A valine near the end of a helix stands out in this site on the SF3 helicase domain of large T antigen from budgerigar fledgling disease virus. It lies where a hydrophobic helical surface meets loops that offer charged side chains and exposed backbone.

Target sequence: PDVDVIVDILQTMVKNPPKRRYYIFKGPVNTGKTTVAAAILALCTGASLNVNGTPDRLQFELGCAIDQFMVLFEDVKGTPEPDTNLPSGFGMVNLDNLRDHLEGSVPVNLERKHQNKVSQIFPPGIITMNNYVLPHTIQARARTLVNFKHIKVYAKALRNN

Starting minibinder, 78 residues: MSEKEFQKFRNKQQVRIAIKQIRALMEMLKKTDAEGVRRLKIQLKRLLEHPEDDDVLETAFDVLHDVFVNDLRRQAAQ

The predicted pose of the binder on its target:
Amino acid sequence: PDVDVIVDILQTMVKNPPKRRYYIFKGPVNTGKTTVAAAILALCTGASLNVNGTPDRLQFELGCAIDQFMVLFEDVKGTPEPDTNLPSGFGMVNLDNLRDHLEGSVPVNLERKHQNKVSQIFPPGIITMNNYVLPHTIQARARTLVNFKHIKVYAKALRNN
Amino acid sequence: MSEKEFQKFRNKQQVRIAIKQIRALMEMLKKTDAEGVRRLKIQLKRLLEHPEDDDVLETAFDVLHDVFVNDLRRQAAQ
Repeated sequence: PDVDVIVDILQTMVKNPPKRRYYIFKGPVNTGKTTVAAAILALCTGASLNVNGTPDRLQFELGCAIDQFMVLFEDVKGTPEPDTNLPSGFGMVNLDNLRDHLEGSVPVNLERKHQNKVSQIFPPGIITMNNYVLPHTIQARARTLVNFKHIKVYAKALRNN
Repeated sequence: MSEKEFQKFRNKQQVRIAIKQIRALMEMLKKTDAEGVRRLKIQLKRLLEHPEDDDVLETAFDVLHDVFVNDLRRQAAQ
């Protein structure tokens, strides 16, 4: 992706603004999306979260975001686009149910295993996904959608006012 | 929660997280970006002394971002 997009991502992670604070990296395997996302996560010392699991496991995954500068929602699965031969998954539905977490306009309750709940404004971050259907509700909360087949040409700012 | 209460909550949280991030970044960069570490040390001291000052936090954000960007550019030049 363009260096300017990465500079913008870093500013968002630093400031943790409310609204439009997630970046979506979308594309098939071997496009570099995971490599770029992992590099940003390492630089920012953030947490990688798996939201494709069951609701019970999701609550403990979200607890890994406590006191984190940013999060990476890695390899989020949903409804495959036509002719993609991808496995279905619940990750997009789980993300769609995390409205307050993604928006950052109110604190959310997070819990670590065997510890009391902590109230925090959830961190900003990056969502990586293959060619799954991107729900409009998630797209509306994203700051930028980056398509990794056409990374030099496409960086989109998504608006929802 | 009122807008004023939210901003106060957010400020306290972001100061705590900024302090943690500055310490981590200083350790990560101690051998590769001495100037960046020096700038972060100044901001760490200011945040600790003036945790409720919004201008101190905003300046810390600006320095953090600049240090991140400089590290990105350093890696890209390799």

In the starting design, binder helix 3 surrounded that valine, target Val14, with Phe61, Leu64 and Phe68. Binder helix 1 ran across the loops carrying target Asn16, Asp67, Pro107 and Ile121. All structures and effects described here were computed, and none was confirmed by experiment.

Each design was compared with the template, meaning the best design up to that point. Residues belong to the binder unless identified as the target's.

## Design 1: position 65

Changing histidine 65 to tyrosine, in helix 3, was predicted to impair binding. His65 had hydrogen-bonded to the backbone of target Val7, whereas Tyr65 only rested against target Val7, Leu10 and Gln11. The salt bridge to target Lys15 also passed from Glu58 to Asp62. The longer, hydroxyl-tipped ring may have fitted poorly against the target helix. The starting design remained the template.

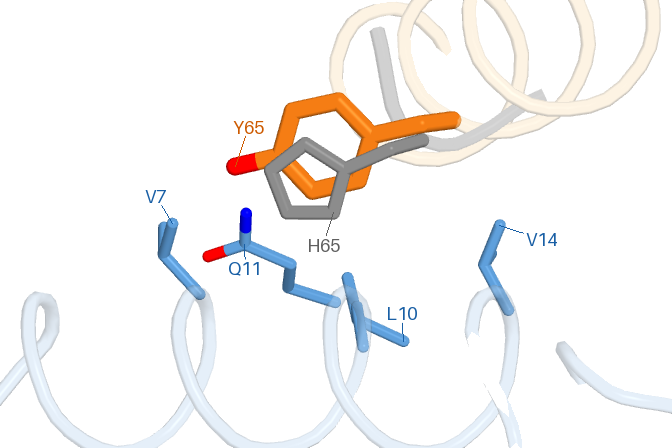
Histidine 65 (gray) to tyrosine (orange), with target Val7, Leu10, Gln11 and Val14 in blue. These views use one predicted model apiece and draw its polar contacts as dashes; the text counts only contacts that most of the models share.

## Design 2: position 61

Computed binding went up on changing phenylalanine 61 to methionine. The ring had touched target Val14 and Lys15, while Met61 kept only the valine. Along helix 3, Asp62 gained a salt bridge to target Lys15, Leu64 reached target Phe69, and His65 hydrogen-bonded to target Gln11. A flexible side chain probably let the helix settle more closely. This design became the template.

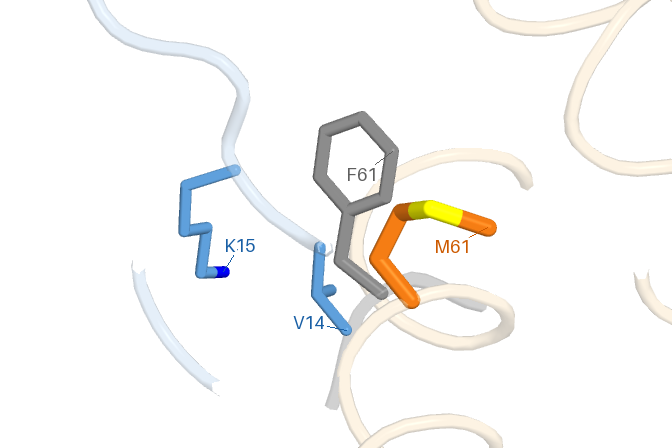
Phenylalanine 61 to methionine, beside target Val14 and Lys15.

## Design 3: positions 6, 14 and 28

Together, phenylalanine 6 to tyrosine, glutamine 14 to asparagine and methionine 28 to lysine left computed binding about the same. In helix 1, Tyr6 and Asn14 added hydrogen bonds to the target backbone at Gly104 and Lys15, respectively. However, Lys28 only grazed target Leu43, which methionine had covered, and Gln21 lost its bond to target Thr45. Gains and losses may have cancelled, and the template was kept.

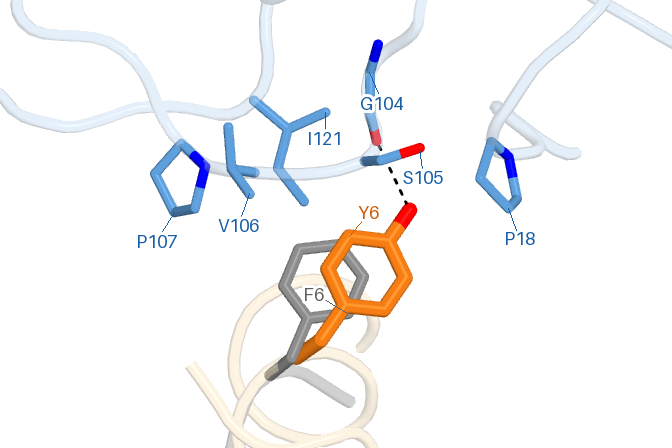
Phenylalanine 6 to tyrosine, among target Pro18, Gly104, Ser105 and Ile121.

## Design 4: positions 10, 16 and 58

The combination of arginine 10 to tryptophan, arginine 16 to histidine and glutamate 58 to glutamine was strongly disfavored by the calculation. Arg10 had hydrogen-bonded to the backbone of target Lys15 and Asn16, Arg16 had paired with target Asp67, and Glu58 had only brushed target Lys15. The edited binder could not be placed reliably, so its contacts were unknown. Losing both arginines' polar interactions was a plausible cause, and the edits were dropped.

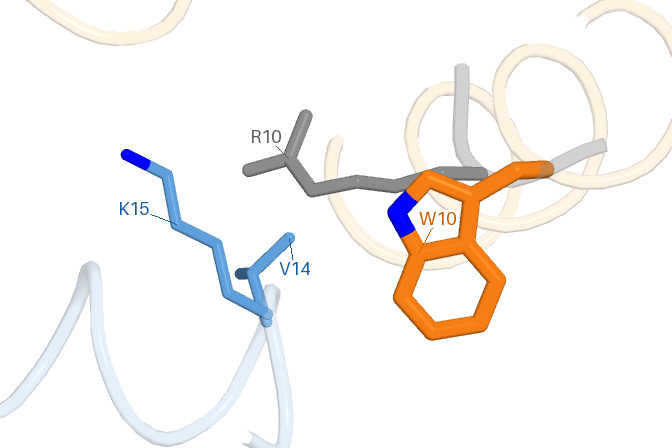
Arginine 10 to tryptophan near target Val14 and Lys15, with the old binder overlaid on the new pose.

## Design 5: positions 6 and 9

Changing phenylalanine 6 to isoleucine and phenylalanine 9 to alanine made little difference to predicted binding. Ile6 touched target Pro107 in place of target Ser105, Val106 and Ile121, while Ala9 gave up target Pro107, Gln120 and Ile121. Arg10 shifted toward target Pro18 and Gly104. The contacts did not explain why so much lost packing was tolerated. The template stood.

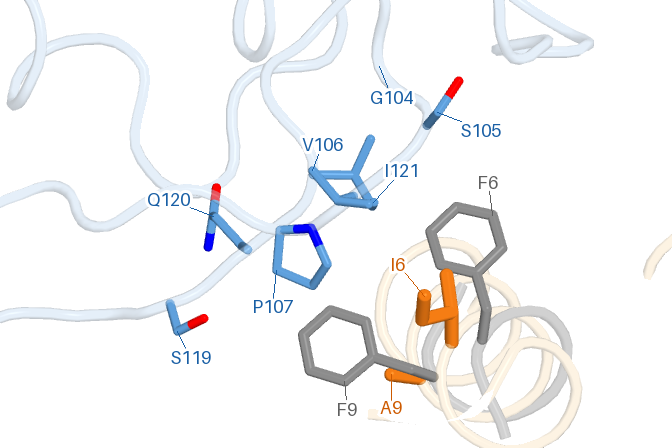
Phenylalanine 6 to isoleucine and phenylalanine 9 to alanine, facing target Val106, Pro107, Gln120 and Ile121.

## Design 6: positions 17, 28 and 65

A design carrying isoleucine 17 to leucine, methionine 28 to arginine and histidine 65 to phenylalanine was expected to be a weaker binder. Leu17 lost target Phe69, and Arg28 exchanged nonpolar contact with target Leu43 for a bond to its backbone. Phe65 covered the target helix but could not make histidine's hydrogen bonds. No single edit could be blamed, and the template was unchanged.

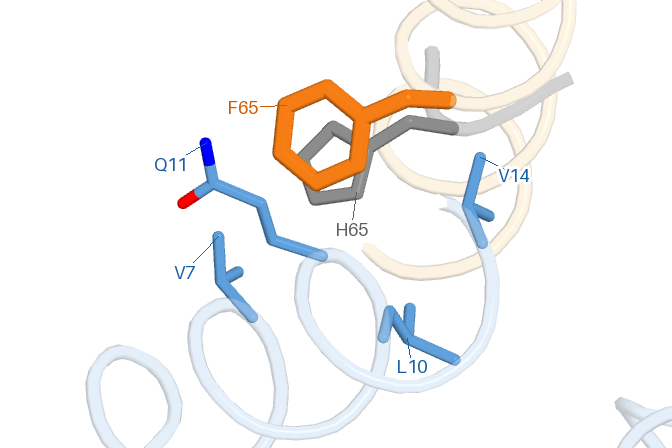
Histidine 65 to phenylalanine, against target Val7, Leu10, Gln11 and Val14.

## Design 7: positions 10 and 65

With arginine 10 to serine and histidine 65 to glutamine, computed binding went down. Ser10 seemed too short to reach the target backbone at Lys15 and Asn16, and nearby Gln14 also let go of target Asn16. Gln65 touched target Gln11 and Val14 without histidine's hydrogen bonds. Both helices thus lost interactions, and neither edit was retained.

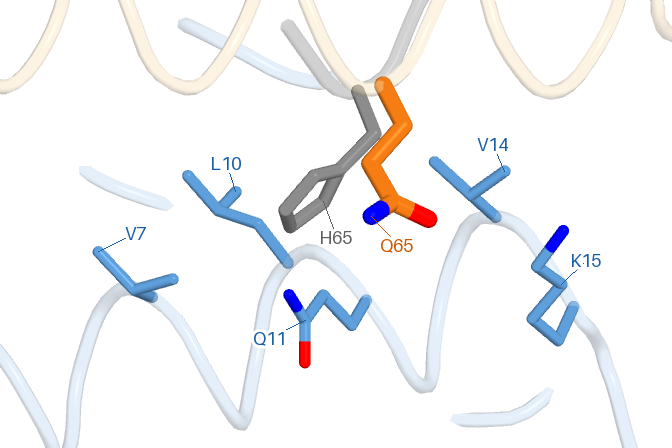
Histidine 65 to glutamine, near target Val7, Leu10, Gln11, Val14 and Lys15.

## Design 8: positions 9 and 24

After the edits phenylalanine 9 to threonine and alanine 24 to glutamine, the design was predicted to bind more weakly. Thr9 lost the ring's contacts with target Pro107, Gln120 and Ile121, while Gln24, farther along helix 1, hydrogen-bonded to target Thr45. Since design 5 had tolerated losing this ring, threonine's poor helix propensity or the added bulk at position 24 may have mattered more. Both edits were discarded.

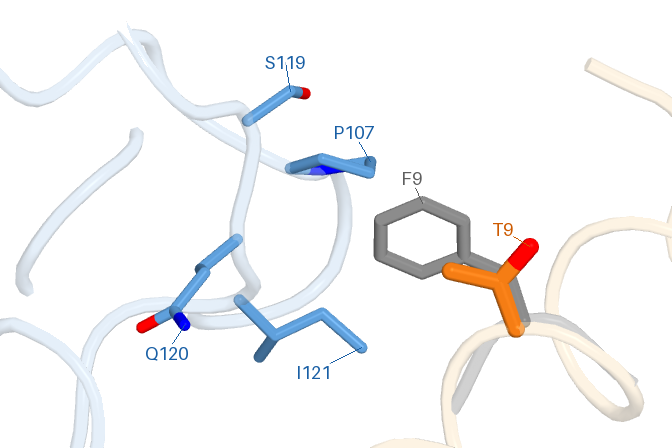
Phenylalanine 9 to threonine, opposite target Pro107, Ser119, Gln120 and Ile121.

## Design 9: positions 17 and 68

Pairing isoleucine 17 to leucine with phenylalanine 68 to methionine was predicted to improve binding. Leu17 stayed against target Asp67 but left target Phe69. Met68 kept target Leu10, Leu43 and Cys44, giving up target Val14 and Phe69. Meanwhile, Gln21 gained a hydrogen bond to the backbone of target Leu43. Methionine may have conformed better to this hydrophobic patch, although neither edit was tested alone. Both entered the template.

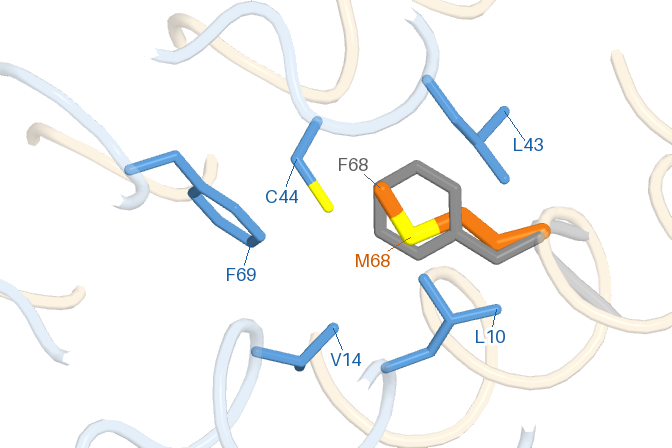
Phenylalanine 68 to methionine, among target Leu10, Val14, Leu43, Cys44 and Phe69.

## Design 10: positions 14, 16 and 73

Glutamine 14 to glutamate, arginine 16 to histidine and arginine 73 to serine together lowered computed binding slightly. Glu14 still bonded to target Asn16 but no longer to the backbone of target Val14. His16 replaced the salt bridge to target Asp67 with a hydrogen bond, and Ser73 lost a marginal contact with target Val7. Weaker charge pairing may have contributed. The template stayed in place.

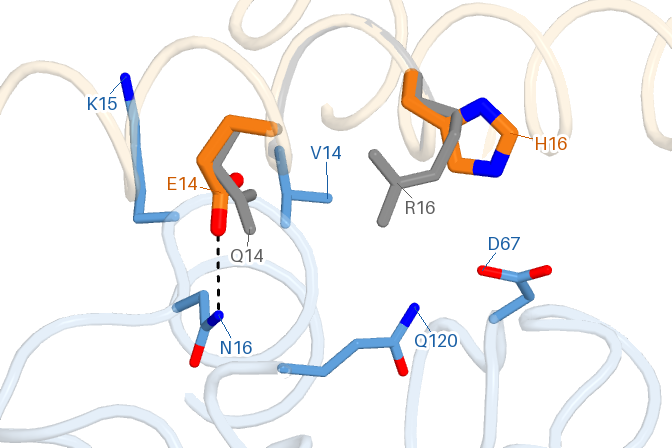
Glutamine 14 to glutamate and arginine 16 to histidine, with target Val14, Asn16 and Asp67.

## Design 11: position 65

On its own, histidine 65 to phenylalanine left predicted binding essentially unchanged. The hydrogen bonds to the backbone of target Val7 and Gln11 disappeared, but the ring lay across target Val7, Leu10, Gln11 and Val14. Broader nonpolar contact apparently compensated. The template kept histidine.

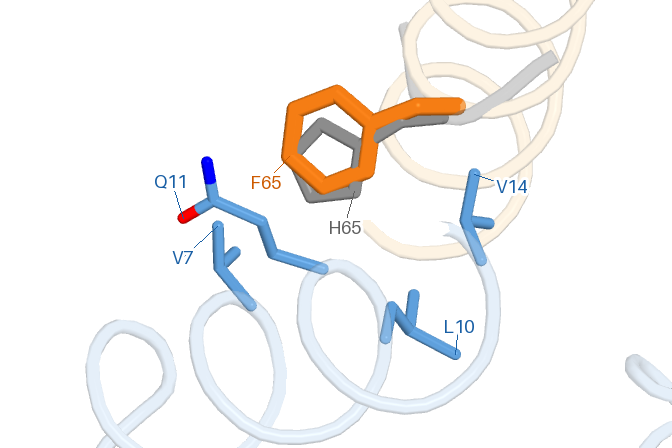
Histidine 65 to phenylalanine, beside target Val7, Leu10, Gln11 and Val14.

## Design 12: positions 10, 65 and 72

The set of arginine 10 to leucine, histidine 65 to leucine and leucine 72 to valine was neither favored nor disfavored by the calculation. Both new leucines traded backbone hydrogen bonds for packing, position 10 against target Asn16 and Ile121, and position 65 against target Leu10, Gln11 and Val14. Val72 preserved the contact with target Ile6. Comparison with design 7 suggested that hydrophobic replacements suited these positions better than polar ones, although the templates differed. The edits were not adopted.

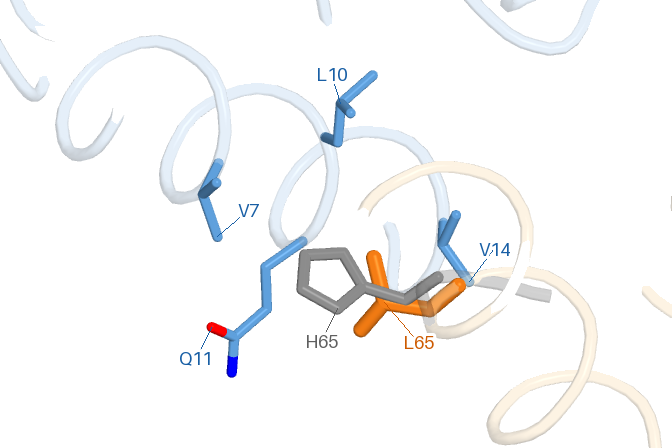
Histidine 65 to leucine, facing target Val7, Leu10, Gln11 and Val14.

## Design 13: positions 64 and 65

Combining leucine 64 to threonine with histidine 65 to phenylalanine was expected to give a slightly weaker binder. Leu64 had nestled against target Val14 and Phe69, whereas the smaller, polar Thr64 made no lasting contact. Phe65 sat as it had in design 11, where it was neutral, so the cost probably came from position 64. The template was retained.

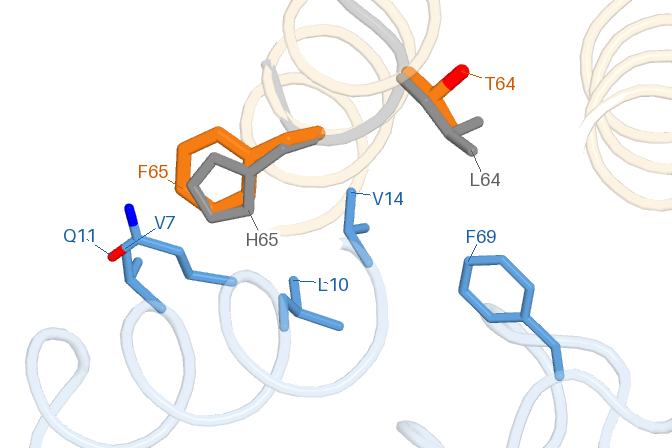
Leucine 64 to threonine and histidine 65 to phenylalanine, with target Val7, Leu10, Gln11, Val14 and Phe69.

## Design 14: positions 59 and 65

Computed binding held about level with threonine 59 to valine and histidine 65 to phenylalanine. Neither side chain at position 59, in helix 3, engaged the target consistently, and Phe65 again exchanged hydrogen bonds for nonpolar contact. The result agreed with design 11 and left the template as it was.

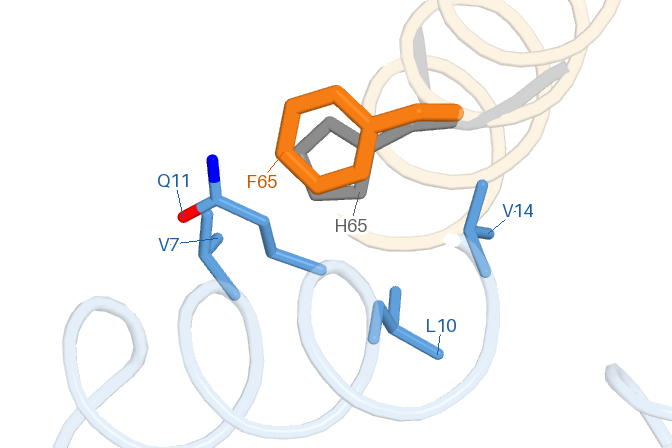
Histidine 65 to phenylalanine, alongside target Val7, Leu10, Gln11 and Val14.

## Design 15: position 14

Changing glutamine 14 to leucine had no appreciable effect on predicted binding. Leu14 still leaned on target Asn16, but the hydrogen bonds to that residue and to the backbone of target Val14 were gone. Those bonds may have added little, as often happens where water competes for the same groups. The template did not change.

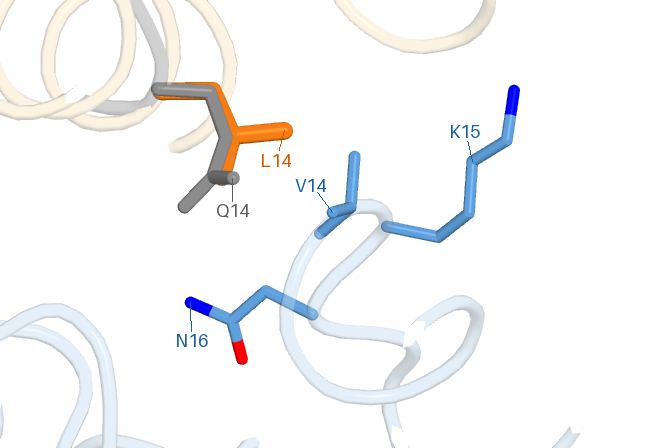
Glutamine 14 to leucine, near target Val14, Lys15 and Asn16.

## Design 16: positions 14, 28 and 72

With glutamine 14 to leucine, methionine 28 to leucine and leucine 72 to valine, the design was predicted to bind slightly more tightly. The new side chains touched target Asn16, Leu43 and Ile6, respectively, as the old ones had, and position 14 again lost its hydrogen bonds. These contacts did not account for the small gain. Leu14 alone had been neutral, which pointed to the other edits or to the combination. All three joined the template.

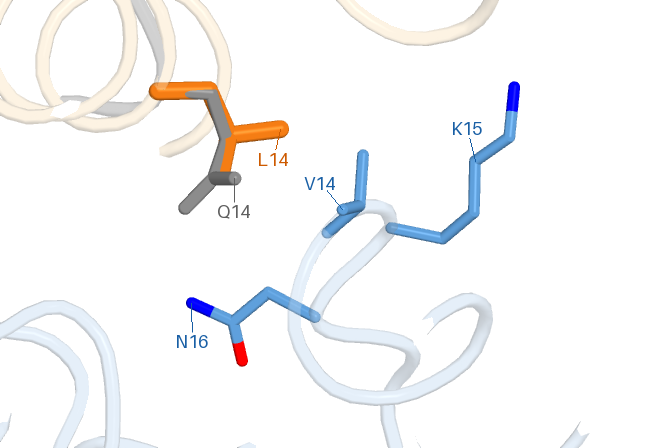
Glutamine 14 to leucine, beside target Val14, Lys15 and Asn16.

## Design 17: position 65

After the edit histidine 65 to leucine, the design was expected to bind about as well as the template. Leu65 lost the backbone hydrogen bonds, kept target Leu10 and Gln11, and added target Val14. As with phenylalanine, nonpolar contact seemed an even trade. The edit was not carried forward.

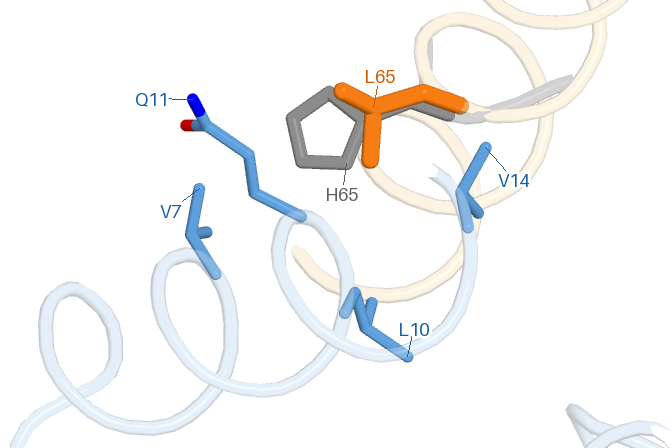
Histidine 65 to leucine, against target Val7, Leu10, Gln11 and Val14.

## The final design and the site

Design 16 was the best overall and was predicted to bind far more tightly than the starting design. It carried glutamine 14 to leucine, isoleucine 17 to leucine, methionine 28 to leucine, phenylalanine 61 to methionine, phenylalanine 68 to methionine and leucine 72 to valine. Its interface was modelled with confidence.

Final sequence: MSEKEFQKFRNKQLVRLAIKQIRALMELLKKTDAEGVRRLKIQLKRLLEHPEDDDVLETAMDVLHDVMVNDVRRQAAQ

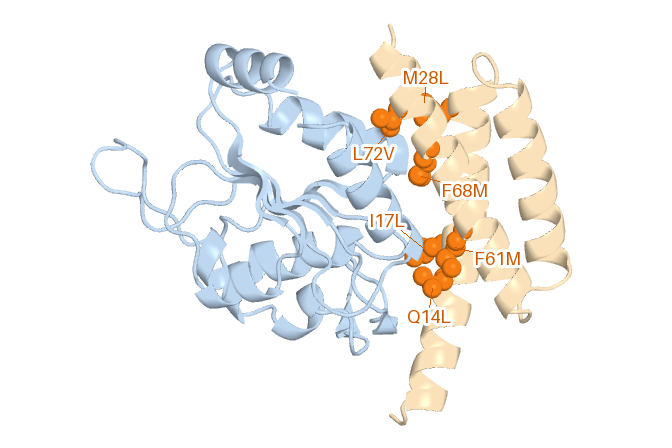
The final complex, with the target in pale blue, the binder in pale orange and side chains that differ from the start as orange spheres.

On helix 3, the predictions favored flexible, nonaromatic hydrophobic side chains against target Leu10, Val14, Leu43 and Phe69. Methionine was preferred to phenylalanine at position 61 and, together with Leu17, at position 68, while position 64 appeared to prefer leucine to threonine. Position 65 accepted histidine, phenylalanine or leucine, and valine sufficed at position 72. Beside this patch, Glu58 and Asp62 paired with target Lys15.

On helix 1, the favored design held the target loops with Arg10 at the backbone of target Lys15 and Asn16, Arg16 at target Asp67, and Gln21 at target Leu43 and Thr45. Leucine suited positions 14 and 28 and, in combination, was tolerated at position 10. The aromatic rings at positions 6 and 9 seemed less important than their contacts implied.

The predictions argued against tyrosine at position 65 and, less directly because the edits came in groups, against serine at 10 with glutamine at 65, threonine at 9 with glutamine at 24, and arginine at 28. Most strongly disfavored was the combination that put tryptophan at position 10 while removing the charges of Arg16 and Glu58.